# Mutating a minibinder against a bacterial PIN family toxin

The target is the PIN family toxin component of a bacterial toxin-antitoxin system.

Target sequence: MKIVIDTNIWISYLLGSLLQDIDKKLILKEIKVVVSDEMLKELSEVSGRPKFKNIFTAKRIKELFSLLDSYAIVVLPSEKVDVCRDKKDNFLLEVALEGEADYLITGDEDILVLGSFHNTKIIRPKDFEAMLK

Starting binder sequence: DENLKLFMPGEKFKHKGKQVFQYYISPEEKDGKRFIEVGFRGSKGLVYLDYDLETKELTVSENTTSKDPELIDKVLEEVKKKLNQ

Predicted starting complex, target first:
Amino acid sequence: MKIVIDTNIWISYLLGSLLQDIDKKLILKEIKVVVSDEMLKELSEVSGRPKFKNIFTAKRIKELFSLLDSYAIVVLPSEKVDVCRDKKDNFLLEVALEGEADYLITGDEDILVLGSFHNTKIIRPKDFEAMLK
Amino acid sequence: DENLKLFMPGEKFKHKGKQVFQYYISPEEKDGKRFIEVGFRGSKGLVYLDYDLETKELTVSENTTSKDPELIDKVLEEVKKKLNQ
Repeated sequence: MKIVIDTNIWISYLLGSLLQDIDKKLILKEIKVVVSDEMLKELSEVSGRPKFKNIFTAKRIKELFSLLDSYAIVVLPSEKVDVCRDKKDNFLLEVALEGEADYLITGDEDILVLGSFHNTKIIRPKDFEAMLK
Repeated sequence: DENLKLFMPGEKFKHKGKQVFQYYISPEEKDGKRFIEVGFRGSKGLVYLDYDLETKELTVSENTTSKDPELIDKVLEEVKKKLNQ
């Protein structure tokens, strides 16, 4: 099973509120996460914002990037997507398309309204988390 | 604090056409030595540097997972330029 995880969902993971077993699933190779360099750079920028200064430990951030470096599939999107108003939302779909993801995990209503995109199902984090339990 | 300005998140450069960026910074202490650990992501593997707060030496951390010596050297070179070393 290959998935794309929205940056905001990774932030929720760092907060301890979502997907707390994802690390085990990745290590055991039960799930494959698809990312791009642009997504990882965005994650580093967002996780480094001042509002998170006393919330995220440096250890948590280091562990997440080590996990993704070891187990994530890195893709470079080759096909342009223009189905959402927001360029960032279209980029997530481009990554999912390039990686042939089975699921795109997001809380973004503009993406969720699509239901699916090619062979990728678009689902909420809580619904995905229930699938893993 | 003045040393933290030298290691701001989002610092980036290119190596072999791929983006390399800083994603991690942490003040650390080990065996009585105080240093700043700085982490960079390249095309594959992670490069960690240790900046000794007393001696001002910059070294490649044993936590480095990259097996690309050219990337490691490039990261070290770019950071040394920022430190005027």

All structures and binding changes described here are computed predictions, not measurements.

## 1. K12M, L46N and Y48N

If the starting binder, our first template, is given K12M, L46N and Y48N, it will likely bind the target worse. In the template, binder K12 lies against the similarly charged target K41. On the fourth strand, L46 rests on target S66 and D69, and Y48 on target K62.

The mutant has no reliable pose to inspect. Methionine removes a repulsion, but the small, polar asparagines may give up too much packing surface.

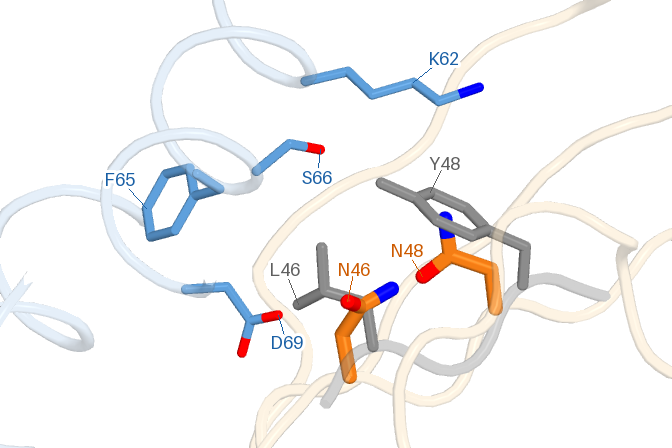
L46N and Y48N near target K62, F65, S66 and D69, with old side chains in gray, new ones in orange and target residues in blue. Each close-up shows one of several predicted models, with close polar atoms joined by dashes; the text counts only contacts that most of the models share.

## 2. Y24E

The Y24E mutant looks, in the prediction, like a worse binder than the template. Y24, on the binder's second strand, lies against target A58 and K62. Glutamate could in principle pair with that lysine, yet no dependable complex emerges. The site probably values the ring's broad surface more than an opposite charge.

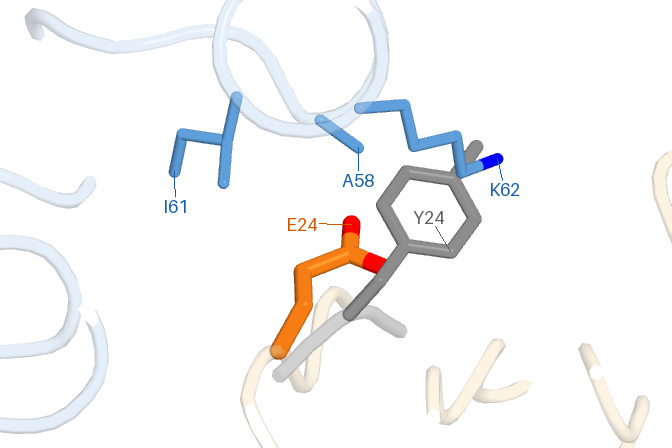
Y24E beside target A58, I61 and K62.

## 3. F21D, Y23V and Y48V

As a variant of the template, F21D with Y23V and Y48V is predicted to be a weaker binder. Binder F21 spans target L40, K41, S44 and F65, while Y23 touches target F65 and Y48 touches target K62.

The mutant cannot be placed on the target with confidence. Stripping these rings plausibly removes much of the nonpolar contact, though their individual shares are unknown.

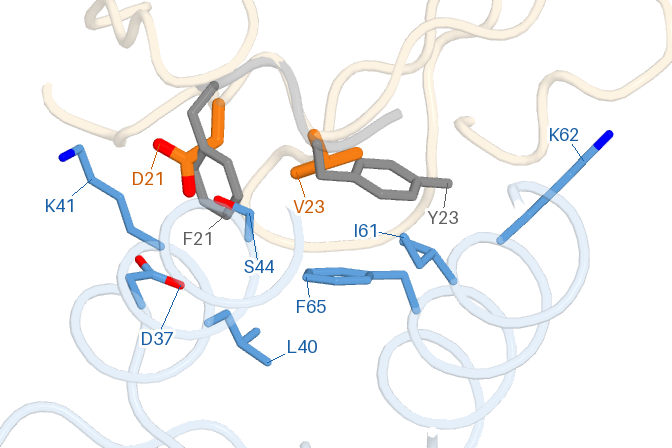
F21D and Y23V, laid onto the template's pose, with target D37, L40, K41, S44, I61, K62 and F65.

## 4. Q19R and N63D

When introduced into this binder, Q19R and N63D improve predicted binding. On the second strand, Q19 simply rests on target K41, whereas R19 forms salt bridges with target D37 and E38. Loop residue N63 only grazes target K62, whereas D63 lies against it and pairs with its charge.

The pose shifts, and binder K12 is no longer close to target K41. Binder P9 now meets that lysine, Y23 reaches target L40, and F21 trades target L40 and S44 for D37. Matching charges probably explain the gain, though neither mutation is tested alone. This mutant becomes the template.

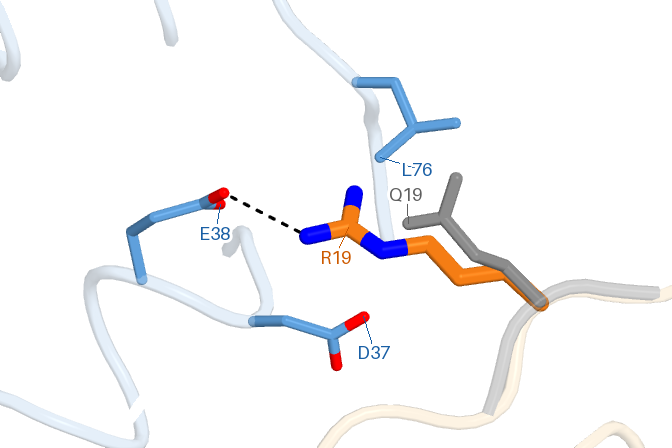
Q19R near target D37, E38 and L76, with the old binder laid onto the new pose.

## 5. P9F and Y24L

Given P9F and Y24L, the binder will likely hold the target less well. Loop residue P9 touches target K41, but F9 finds no stable partner. Binder Y24 covers target K62 and F65 in this template; L24 keeps K62 and exchanges F65 for A58 and I61.

Binder R41 also loses a salt bridge to target D69. Leucine may seat the strand differently from tyrosine, but either mutation could be responsible.

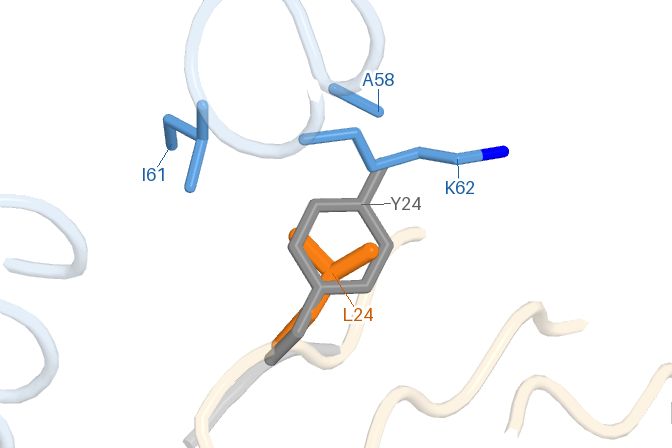
Y24L among target A58, I61 and K62, with the old binder laid onto the new pose.

## 6. Y23L

The Y23L mutant looks like a far worse binder than the template in the model. Binder Y23 sits on the hydrophobic target residues L40 and F65. Leucine would seem a reasonable match, yet the mutant has no trustworthy pose. Hydrophobicity alone appears insufficient, and the branched shape may fit poorly.

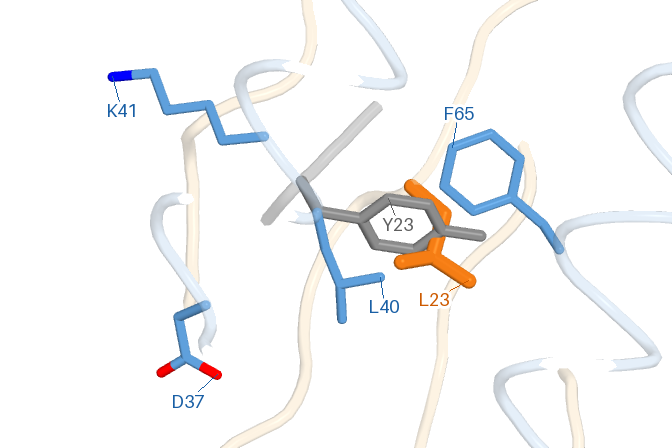
Y23L with target D37, L40, K41 and F65.

## 7. P9F, K12A and Y24L

As a variant of the template, P9F with K12A and Y24L is expected to bind more weakly. Binder position 9 moves from target K41 to G48. K12, on the first strand, has no stable contact, and A12 only brushes target K41. L24 again takes up target A58 and I61 in place of F65.

The pose shifts and binder R19 loses its salt bridge to target D37, which may contribute. Adding K12A does not rescue the pair from mutant 5.

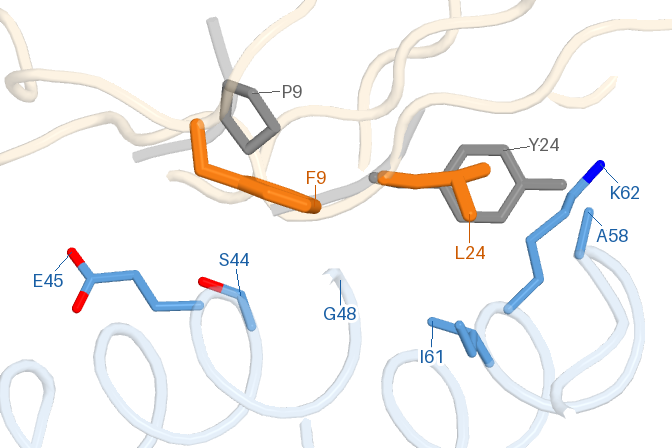
Y24L and P9F with target S44, E45, G48, A58, I61 and K62, the old binder laid onto the new pose.

## 8. P9F, K12A and K14E

When introduced together, P9F, K12A and K14E greatly improve predicted binding. Where P9 touches only target K41, F9 lies across both K41 and E45. Binder positions 12 and 14, on the first strand, make no lasting contact before or after.

The ring probably covers the nonpolar stems of those charged side chains, and removing lysines may ease long-range repulsion from target K41. This mutant differs from mutant 7 by keeping Y24 and adding K14E, so one or both of those choices matter. All three mutations enter the template.

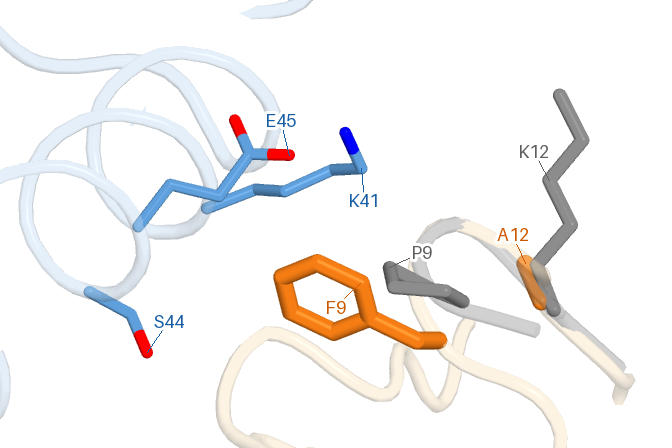
P9F and K12A near target K41, S44 and E45.

## 9. R19D

If the binder is given R19D, it will likely bind much worse. Binder R19 pairs with target D37 and E38 and touches L76. D19 instead forms a salt bridge with target K41.

The pose shifts, pulling binder F9 off target K41 and E45, and F21 off target D37. The new bridge apparently cannot repay the loss of the old arrangement.

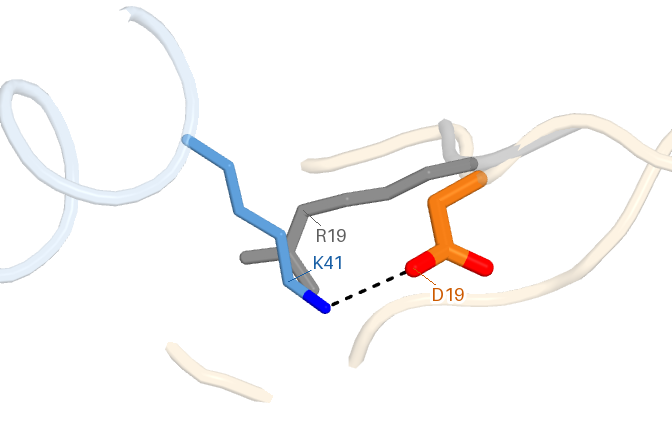
R19D and target K41, with the old binder laid onto the new pose.

## 10. F21K and E37A

The F21K and E37A mutant looks like a much poorer binder, according to the prediction. Binder F21 lies on target D37 and K41; K21 pairs with D37 but leaves K41. On the third strand, binder E37 forms a salt bridge with target K62, which A37 scarcely reaches.

Binder E28 steps in to pair with target K62 and touch A58. However, F9 loses its packing and R19 loses target D37. K21 may compete with R19 for that acid, though the mutations are not separated.

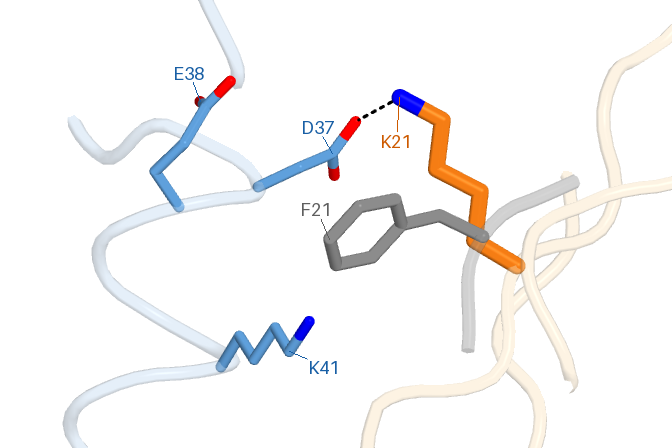
F21K beside target D37, E38 and K41.

## 11. G45I

As a variant of the template, G45I is a far weaker binder in the model. Binder G45 sits in a loop and hydrogen bonds to target D69 through its backbone. With isoleucine, no convincing pose is found. Glycine allows tight turns and close approach, either of which a bulky, branched residue could obstruct.

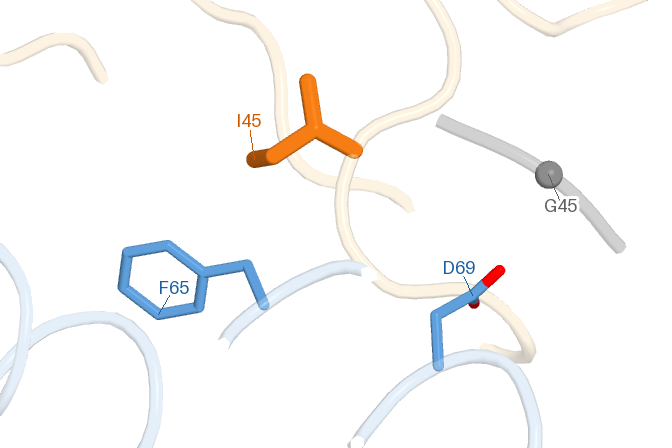
G45I, laid onto the template's pose, near target F65 and D69.

## 12. F9I

When introduced into this binder, F9I severely impairs predicted binding. Binder F9 covers target K41 and E45, while I9 keeps E45 but exchanges K41 for S44. Binder R19 also leaves target L76, and Y24 leaves target F65.

This single mutation shows that phenylalanine matters in this template, probably because its flat ring spans a surface that isoleucine cannot.

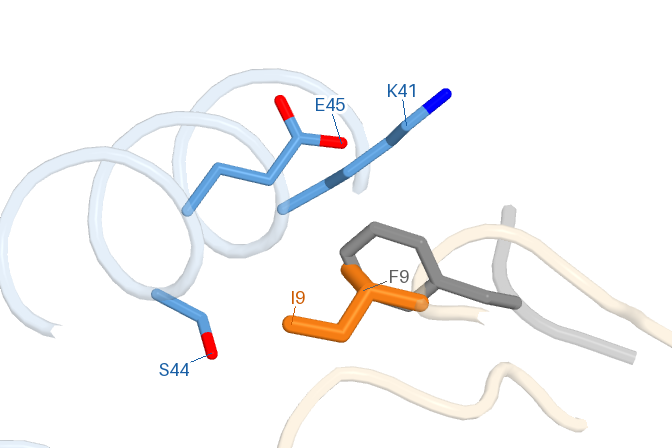
F9I with target K41, S44 and E45.

## 13. E37S

With E37S, the binder will likely bind the target better. The salt bridge from binder E37 to target K62 becomes a hydrogen bond from S37. Meanwhile, binder E28, on the second strand, pairs with K62 and rests on target A58.

E28 does the same in mutant 10, which suggests that shortening residue 37 lets it approach. Serine allows this while keeping a polar contact of its own. E37S is carried into the template.

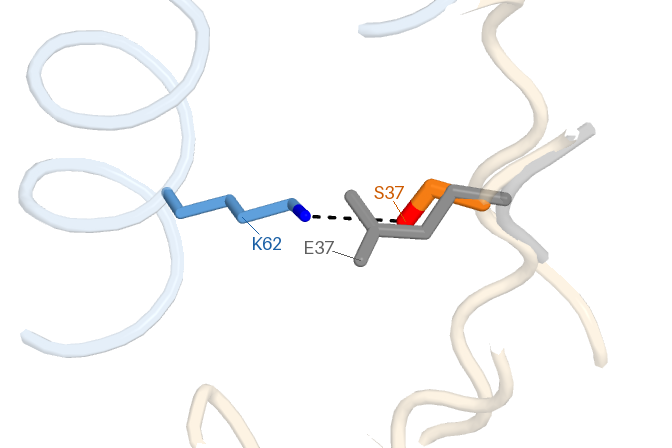
E37S and target K62.

## 14. R19K, F21Y and Y23W

The mutant with R19K, F21Y and Y23W looks, by prediction, like a far worse binder than the template. Binder R19 pairs with target D37, but K19 has no settled contact. Y21 keeps target D37 and loses K41, as does F9 in the case of K41. W23 preserves the packing of Y23 on target L40 and F65 and its backbone hydrogen bond to S44.

The lost contacts point toward positions 19 and 21, without proving either responsible. Lysine may lack the reach and hydrogen bonding geometry of arginine.

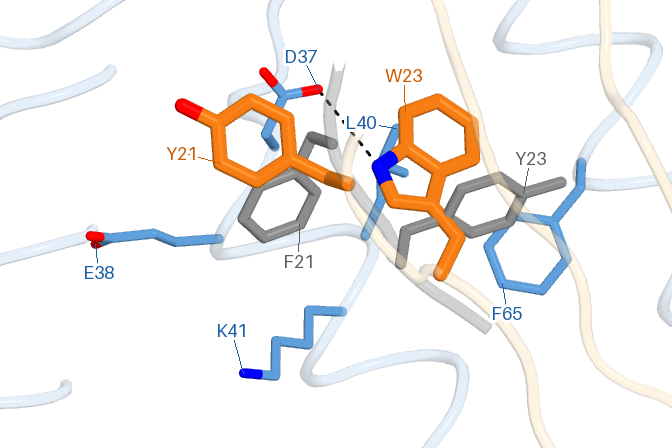
Y23W and F21Y with target D37, E38, L40, K41 and F65.

## 15. Y23N

As a variant of the template, Y23N is predicted to be about equally effective. Binder N23 still touches target L40 and F65. The backbone hydrogen bond to target S44 passes from residue 23 to binder I25, and F9 also reaches S44.

A ring is therefore dispensable here in this template. The contacts do not explain why asparagine is tolerated when leucine is not, and the two are tested in different templates. Y23 stays.

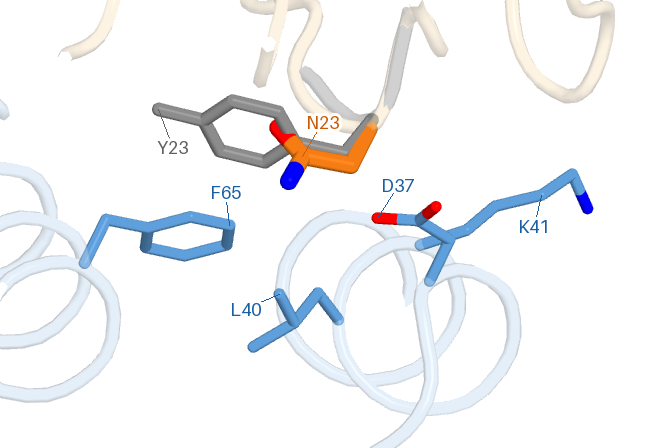
Y23N near target D37, L40, K41 and F65.

## 16. R41K and Y48R

When introduced into this binder, R41K and Y48R sharply reduce predicted binding. Binder R41, on the third strand, pairs with target D37 and touches V74; the lysine replacing it pairs with target D69 instead. Like Y48, binder R48 rests on target K62, and it adds a hydrogen bond to target S66, but it brings positive charges together.

The pose shifts, and binder R19 leaves target D37 to sit near target K41. Lost pairing and new repulsion probably both contribute.

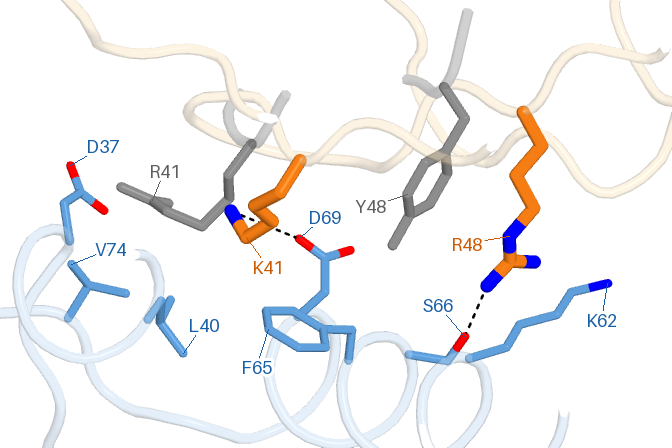
R41K and Y48R with target D37, L40, K62, F65, S66, D69 and V74.

## What this target wants from a binder

The best design is mutant 13, carrying P9F, K12A, K14E, Q19R, E37S and N63D. It has a confidently modelled interface and is predicted to bind far better than the starting binder.

Final binder sequence: DENLKLFMFGEAFEHKGKRVFQYYISPEEKDGKRFISVGFRGSKGLVYLDYDLETKELTVSEDTTSKDPELIDKVLEEVKKKLNQ

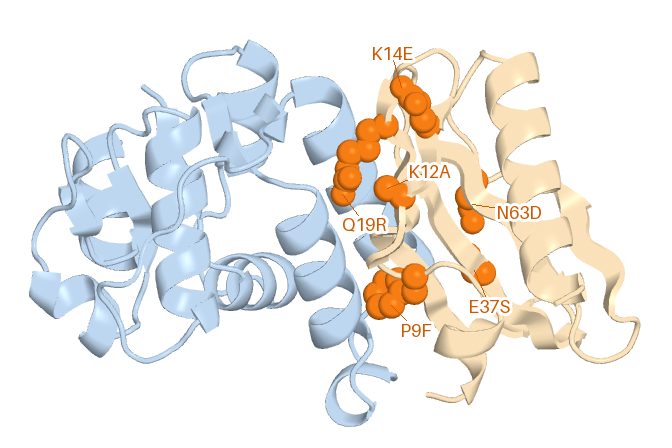
The final complex, with the target in pale blue, the binder in pale orange and side chains that differ from the start as orange spheres.

The predictions favor complementary charges around two target residues. Target D37 takes arginines from binder positions 19 and 41. Target K62 takes acids from positions 28 and 63, along with a small hydrogen bonding serine at 37.

They also favor broad, flat side chains: phenylalanines at binder positions 9 and 21 over target K41, and tyrosines at 24 and 48 against target K62. Binder Y24 and L46 also rest on target F65, although the evidence for positions 21, 46 and 48 comes only from combined mutations. Position 23, on target L40 and F65, accepts tyrosine or asparagine, and position 45 prefers glycine to isoleucine.

The predictions argue against leucine at 23, isoleucine at 9, acids at 19 or 24 and, less certainly, positive charges close to the target's lysines. Above all, they disfavor gaining a salt bridge at the cost of the contacts around target D37 and K41.